User: How can a small protein grip a surface that mixes exposed strand edges, which need hydrogen-bond partners, with greasy and charged side chains? The target is a Campylobacter metallophosphoesterase family protein, possibly one domain of it.

Target sequence: MRILRATNLHYNKSWFKFIKNLESNFDTVCITGDFIDAFDQAGIAPQIAYVSEWLAIFNKSVFVCSGNHDVGLAYEQEWLNDIPNIYADNAVKEISGVKFGCAPYLKPNYAKFAQCDVLLSHVPPAYTKASV

Starting minibinder, 84 residues: QYEWREVRLGRNRLFIGRRIDDAPGPKYMIQNGSDDEPDDSDLPPFVAIIDLPDEDDNTVVVRAYEADRGRLRLRAERRLRFRR

The predicted pose of the binder on its target:
Amino acid sequence: MRILRATNLHYNKSWFKFIKNLESNFDTVCITGDFIDAFDQAGIAPQIAYVSEWLAIFNKSVFVCSGNHDVGLAYEQEWLNDIPNIYADNAVKEISGVKFGCAPYLKPNYAKFAQCDVLLSHVPPAYTKASV
Amino acid sequence: QYEWREVRLGRNRLFIGRRIDDAPGPKYMIQNGSDDEPDDSDLPPFVAIIDLPDEDDNTVVVRAYEADRGRLRLRAERRLRFRR
Repeated sequence: MRILRATNLHYNKSWFKFIKNLESNFDTVCITGDFIDAFDQAGIAPQIAYVSEWLAIFNKSVFVCSGNHDVGLAYEQEWLNDIPNIYADNAVKEISGVKFGCAPYLKPNYAKFAQCDVLLSHVPPAYTKASV
Repeated sequence: QYEWREVRLGRNRLFIGRRIDDAPGPKYMIQNGSDDEPDDSDLPPFVAIIDLPDEDDNTVVVRAYEADRGRLRLRAERRLRFRR
């Protein structure tokens, strides 16, 4: 299984274009959060619209999970789940014999993903020193 | 329980956990993180190619990229061996 994994895009359109152009070289695309530049509050809705359109055009399976920047002012935690043709927060889907799960940034229920082969999440780095 | 491996690219971190017991839970966890929790708004985009092994192999290969002058440049390649 060959995964194109991205994170911390922060509304960088050049990176959106690069990722889409590379799609055909991978079995799947996994994006572990932070699509949005949350510090541009007046621009949140246009950013959501652009990212939603960009994600909807993929031909490969796309798995995404929300990051801390993707939970906007209205707490639209599920705007990623409104996007057609992708798998987002709380989704579980099997691709080529590999079952993927997408853990939401807010209040993940890890028991839901007990049968997954791969769990995607956006988490702080402090856990590595705890040897989890 | 999970065995964890880390790939660093500047302040970005990619964590890959592989389950080492028979308890219920994902076989792999793929997580991102940073040195600068929780304010990661100034982190650059982090793109990696992750090759998951077949069932009888225990090595995950990660190739990490950065954007440089309008193109992706390979900055790190790591072969992550797991015991199980």

Model: The starting binder pairs its third strand with target Asp117 to Ser121 and its fourth with target Met1 to Thr7, while side chains reach the helix bearing target Trp15. All structures and effects here are predicted by a model and may differ from real binding.

User: Does Ala48Thr+Gly70Asp make the association less stable?

Model: No, predicted stability is about the same, so the starting design remains the incumbent, the best so far. Binder position 48, in the fourth strand, keeps its backbone hydrogen bond to target Arg5, and loop position 70 only grazes target Phe18 either way.

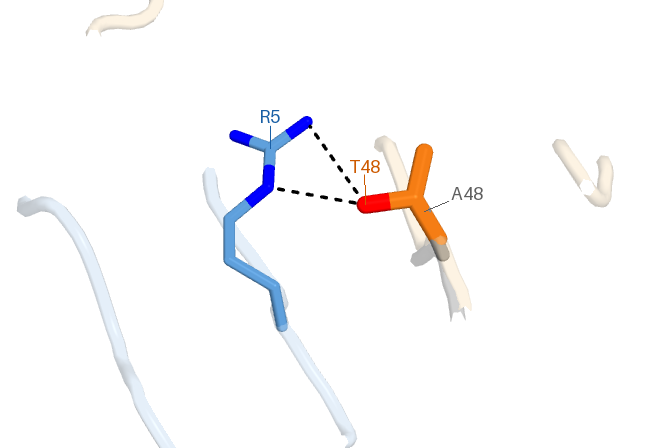
Ala48Thr beside target Arg5, with the old side chain gray, the new one orange and target residues blue. These views use one predicted model apiece and draw its polar contacts as dashes; the description keeps to bonds found in a majority of the models.

User: Is Pro44Ala+Leu72Phe a gain-of-affinity mutant?

Model: No, predicted affinity is essentially unchanged. In the binder's sixth strand, Phe72 extends leucine's contact with target Trp15 to Ser14 and Phi18's neighborhood on that helix, touching both Ser14 and Phe18, but a distant backbone bond to target Cys116 disappears. Loop position 44 stays marginal.

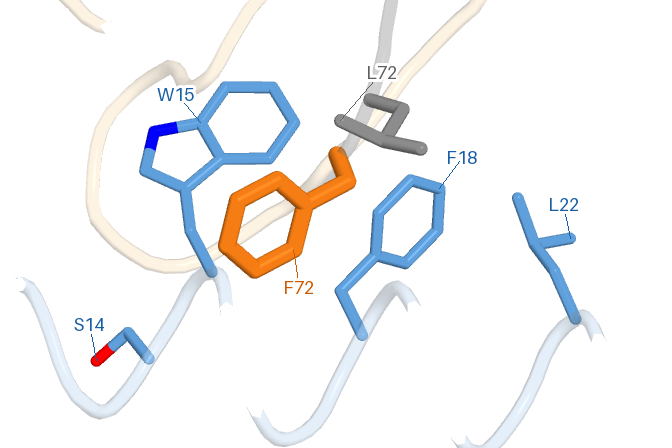
Leu72Phe with target Ser14, Trp15 and Phe18.

User: Would Asn32Phe+Asp51Tyr bind better or worse than the incumbent?

Model: Worse, by prediction. Phenylalanine cannot make binder Asn32's side-chain hydrogen bonds to target Thr32 and His122, and tyrosine forfeits Asp51's salt bridge with target Arg2. Either polar loss could be responsible.

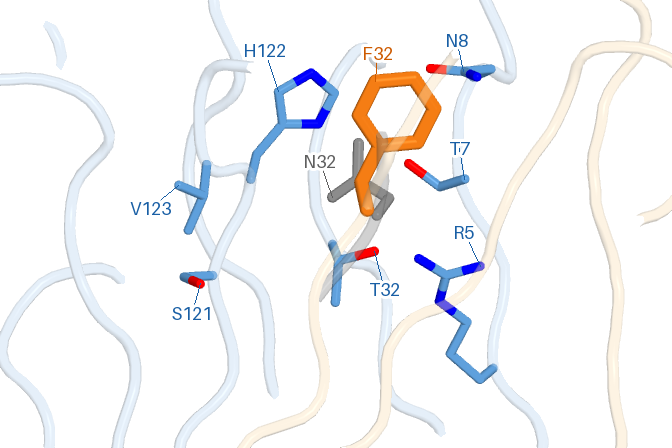
Asn32Phe with target Thr7, Thr32 and His122.

User: Does Phe15Tyr+Arg71Lys weaken the association?

Model: No, computed stability holds about level. The binder's second-strand ring shifts from target Thr128 to Pro125, trading one contact for another, while position 71 merely brushes target Phe18.

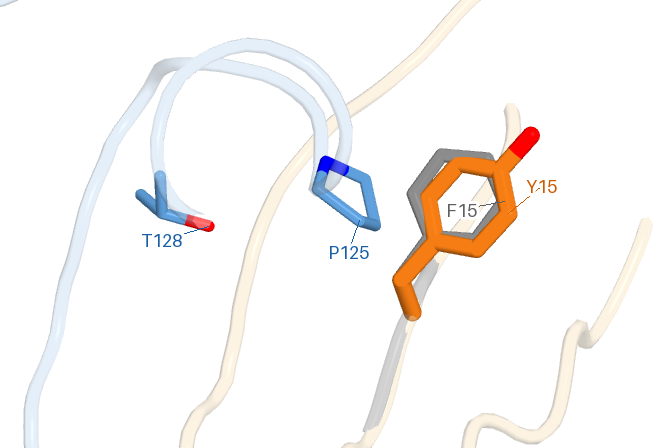
Phe15Tyr with target Pro125 and Thr128.

User: Does Glu37Gly+Ser41Asp raise affinity?

Model: No, expected affinity stays about the same. Binder loop residue Asp41 keeps serine's contact with target Phe39 and adds hydrogen bonds to Asn68 and His69, perhaps offset by the cost of shedding water. Position 37 has no lasting partner either way.

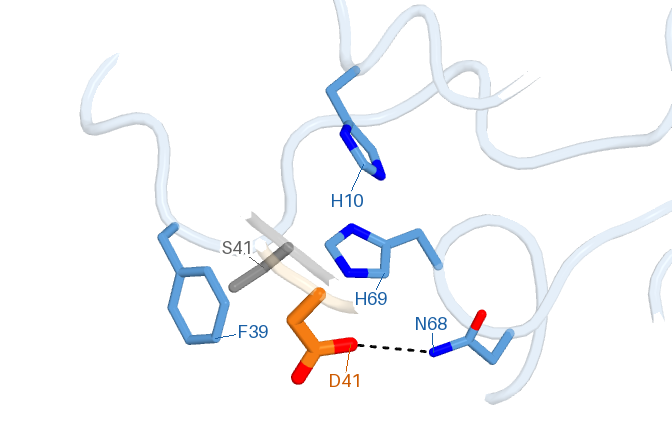
Ser41Asp with target Phe39, Asn68 and His69.

User: Is Val47Leu+Ala67Arg better or worse than the incumbent?

Model: Better in predicted binding, and it becomes the incumbent. Binder Leu47 keeps valine's contact with target Trp15 and also reaches Leu4. In the fifth strand, where alanine touched only Trp15, Arg67 lies along target Ser14, Trp15 and Phe18 and hydrogen-bonds to Ser14. Its long stem and polar tip plausibly suit this partly aromatic patch, though neither replacement is tested alone.

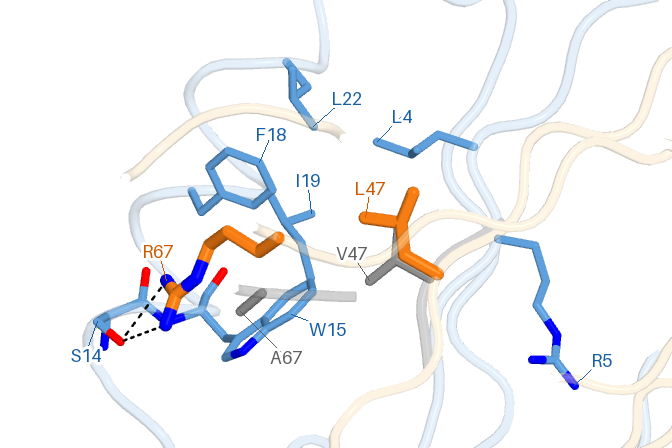
Val47Leu+Ala67Arg with target Leu4, Ser14, Trp15 and Phe18.

User: Does Gln31Leu+Ala48Ile destabilize the complex?

Model: Yes, the modelled association is less stable. Binder Leu31, in the third strand, touches target Ser121, Pro124 and Pro125 just as glutamine did. Ile48 keeps its backbone bond and adds contact with target Arg5. These contacts leave the decline unexplained.

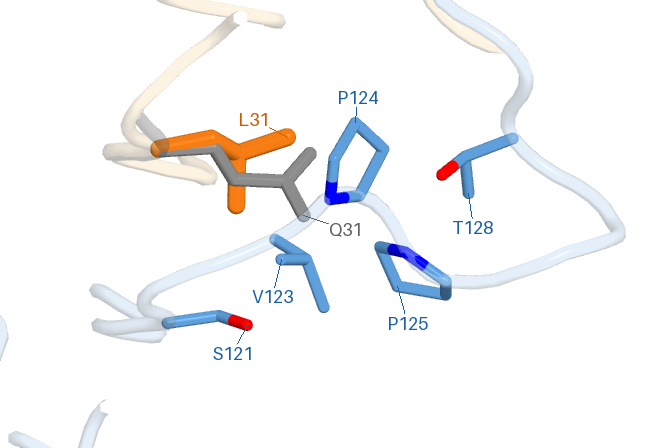
Gln31Leu with target Ser121, Pro124 and Pro125.

User: Is Ser41Lys+Ala48Ile a gain in affinity?

Model: No, it reduces predicted affinity. Binder Lys41 still meets target Phe39, and Ile48 again leans against target Arg5. Both weaker mutants share Ile48, suggesting crowding there, although the smaller threonine was tolerated and isoleucine never appears alone.

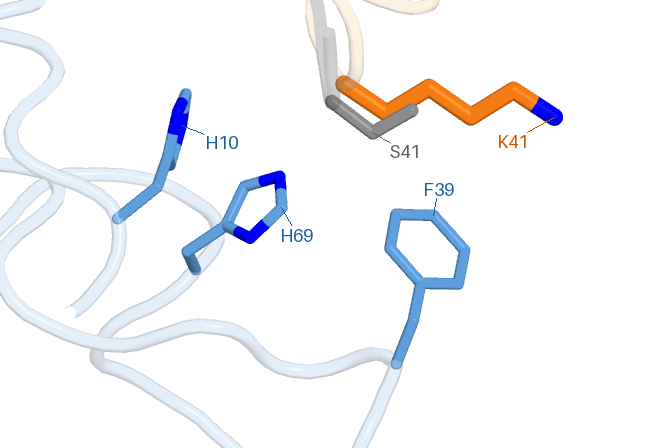
Ser41Lys with target His10, Phe39 and His69.

User: How does Asp36Pro+Gly70Asp compare with the incumbent?

Model: It is predicted to bind better and takes over as incumbent. Binder position 36 has no stable target contact before or after, and 70 still only skims target Phe18. However, binder Gln31 gains a hydrogen bond to the backbone of target Pro124, and binder Glu37 settles against that proline. Pro36 may stiffen its loop helpfully; Asp70 brought no gain in an earlier pairing, but its share here is unknown.

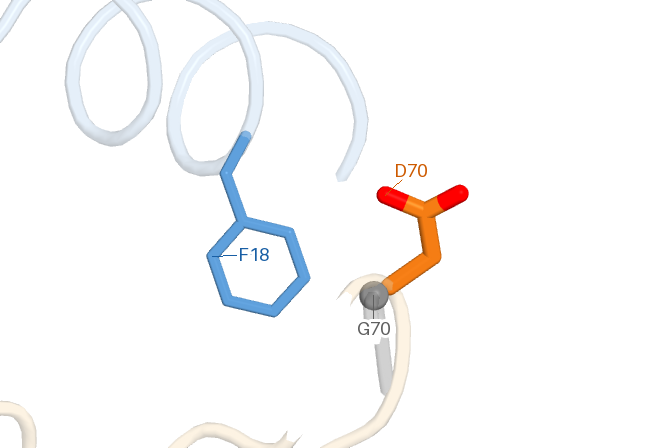
Gly70Asp near target Phe18.

User: Does Glu3Leu+Leu43Val make the association less stable?

Model: Yes, predicted stability falls. Binder position 3 loses a faint touch on target Val132, while loop residue Val43 retains the backbone bond to target His10. Elsewhere, binder Asn32 loses hydrogen bonds to target Thr7 and Thr32, so the harm may be indirect.

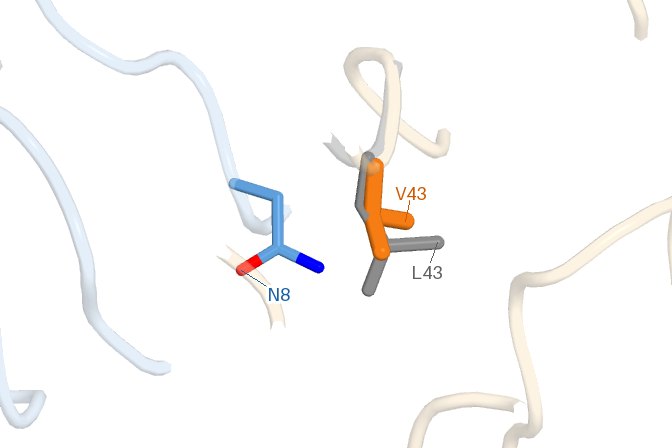
Leu43Val near target Asn8.

User: Does Lys27Arg+Asp40Glu improve affinity?

Model: No, computed affinity barely moves. Binder loop position 27 bonds to target Cys116 and Asp117 through its backbone, which arginine preserves. Glu40, replacing a residue without a steady partner, only brushes target His10.

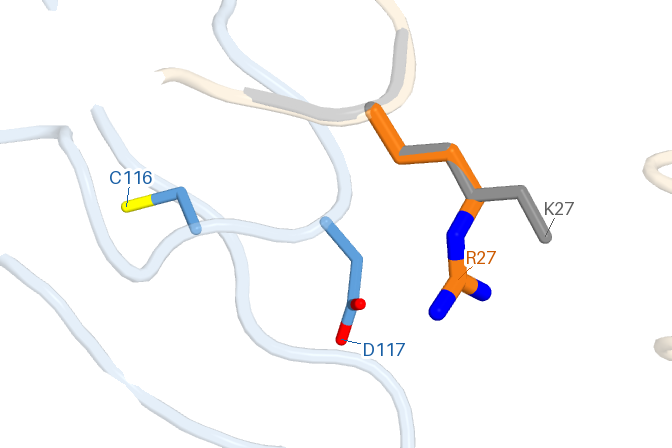
Lys27Arg with target Cys116 and Asp117.

User: Would Trp4Thr+Lys27Arg bind better or worse?

Model: Neither; the prediction is about the same. In the binder's first strand, Thr4 keeps target Pro125 but gives up tryptophan's reach to Ser131 and Val132. Arg27 now forms a salt bridge with target Asp117, which could mask a loss.

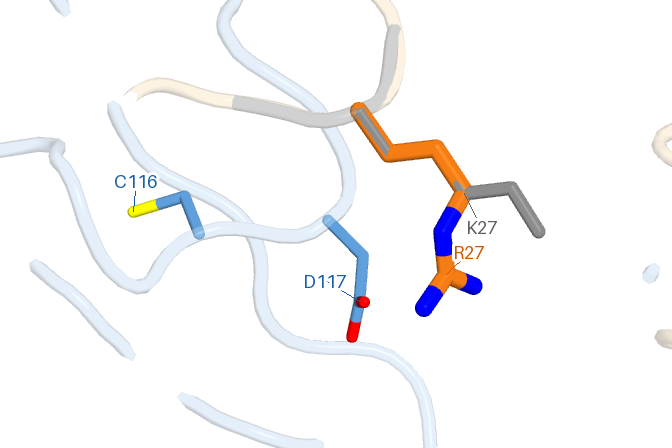
Lys27Arg beside target Cys116 and Asp117.

User: Does Tyr2Asp+Ile30Leu loosen the association?

Model: Yes, it is predicted to be far less stable. Binder Leu30 keeps the third strand's backbone pairing and target Val118, but exchanges target Leu120 for Cys30. Asp2 loses tyrosine's light contact with target Ala130 and Val132. Isoleucine's branching may fit this hydrophobic spot better, or aspartate, a poor strand former, may unsettle the binder's first strand.

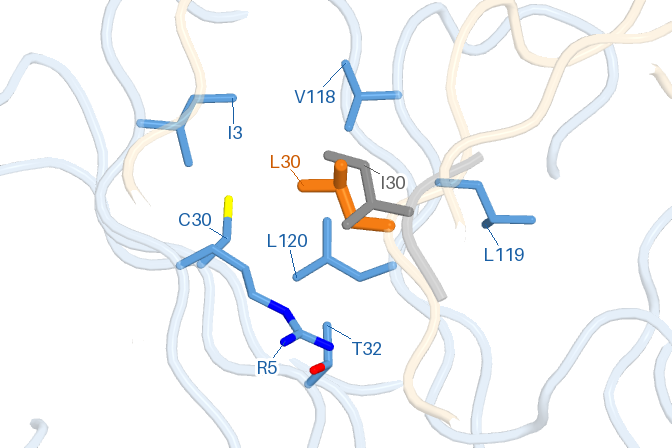
Ile30Leu with target Cys30, Val118 and Leu120.

User: Is Trp4Thr+Asp40Glu a gain-of-affinity mutant?

Model: No, expected affinity is about unchanged. Binder Thr4 again retains only target Pro125, and Glu40 grazes target Phe39. With no Arg27 to compensate, this suggests the large ring is dispensable.

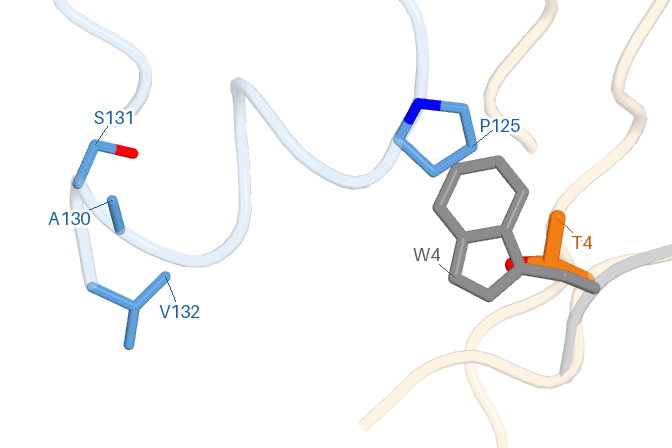
Trp4Thr with target Pro125, Ser131 and Val132.

User: Would Tyr28Asn+Gln31Ser fare better or worse?

Model: Worse, in modelled binding. Binder Asn28 maintains strand pairing and contact with target Val118, but offers less hydrophobic surface. Ser31 hydrogen-bonds to target Ser121 instead of the backbone of Val123 and Pro124. Neighboring backbone bonds to target Asp117 and Ser121 also vanish, suggesting a frayed pairing.

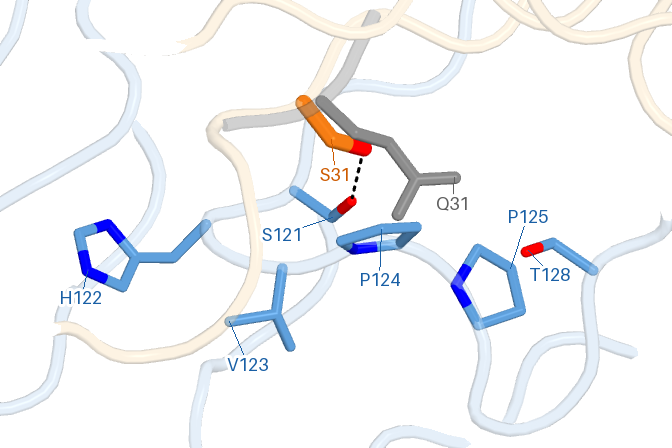
Gln31Ser with target Ser121, Val123 and Pro124.

User: Does Leu52Ile+Arg67Met destabilize the association?

Model: Yes, computed stability drops. Binder Ile52 keeps its backbone bond to target Met1 but loses leucine's side-chain contact with Met1 and Ile3. Met67 covers the same helix patch as arginine without hydrogen-bonding to target Ser14. Either loss may matter.

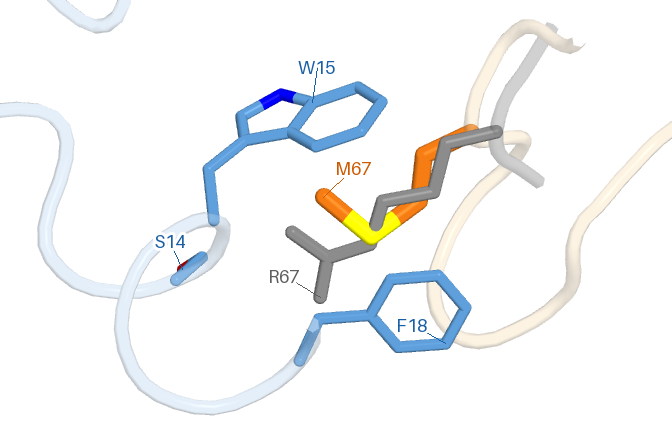
Arg67Met with target Ser14, Trp15 and Phe18.

User: Does Lys27Arg+Ile49Val increase affinity?

Model: No, predicted affinity is much the same. Binder Val49, in the fourth strand, still reaches target Arg2 and Phe26, and Arg27's salt bridge to target Asp117 again brings no evident benefit.

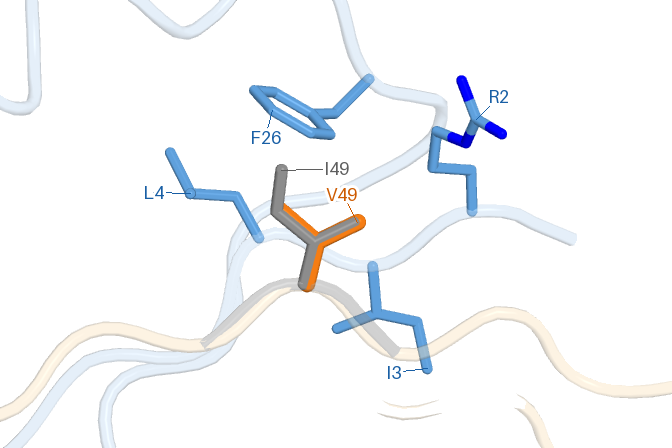
Ile49Val with target Arg2 and Phe26.

User: Would Leu52Lys+Arg69Trp bind better or worse than the incumbent?

Model: Worse, according to the prediction. Binder Lys52, like isoleucine, keeps the backbone bond but loses the hydrophobic contact with target Met1 and Ile3. Loop position 69 hardly meets target Phe18 with either side chain, so losing leucine is the likelier cause.

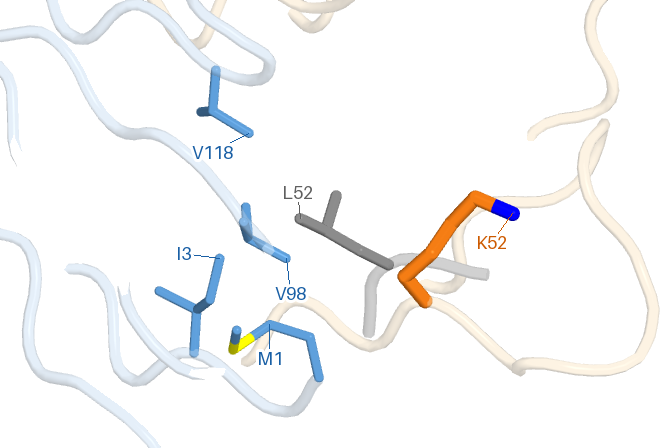
Leu52Lys with target Met1 and Ile3.

User: Which design is best overall?

Model: The one carrying Asp36Pro+Val47Leu+Ala67Arg+Gly70Asp. It is predicted to bind far better than the start, with a confidently modelled interface.

Its sequence: QYEWREVRLGRNRLFIGRRIDDAPGPKYMIQNGSDPEPDDSDLPPFLAIIDLPDEDDNTVVVRAYERDRDRLRLRAERRLRFRR

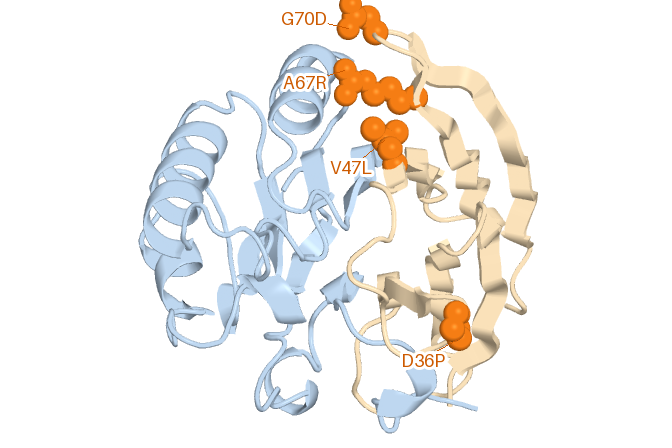
The final complex, with the target pale blue, the binder pale orange and side chains differing from the start as orange spheres.

User: What does this target want from a binder?

Model: The predictions favor backbone pairing along both target strands, through binder positions 27 to 32 and 46 to 52. Hydrophobic shape appears to matter: isoleucine at 30 against target Val118 and Leu120, leucine at 47 against Leu4 and Trp15, and leucine at 52 against Met1 and Ile3. Favored polar partners are binder Gln31 for the backbone around target Pro124, Asn32 for target Thr7, Thr32 and His122, Asp51 for target Arg2, and Arg67 for target Ser14 and the adjoining rings. Proline at binder position 36 may help indirectly.

Binder positions 4, 15, 27, 40 and 49 tolerate the replacements tried. The predictions discourage isoleucine at 48, swapping those polar partners for greasy ones, disturbing Leu52, and the pairs Tyr2Asp+Ile30Leu, Tyr28Asn+Gln31Ser and Glu3Leu+Leu43Val. Because replacements come in pairs, each single-position preference remains an inference.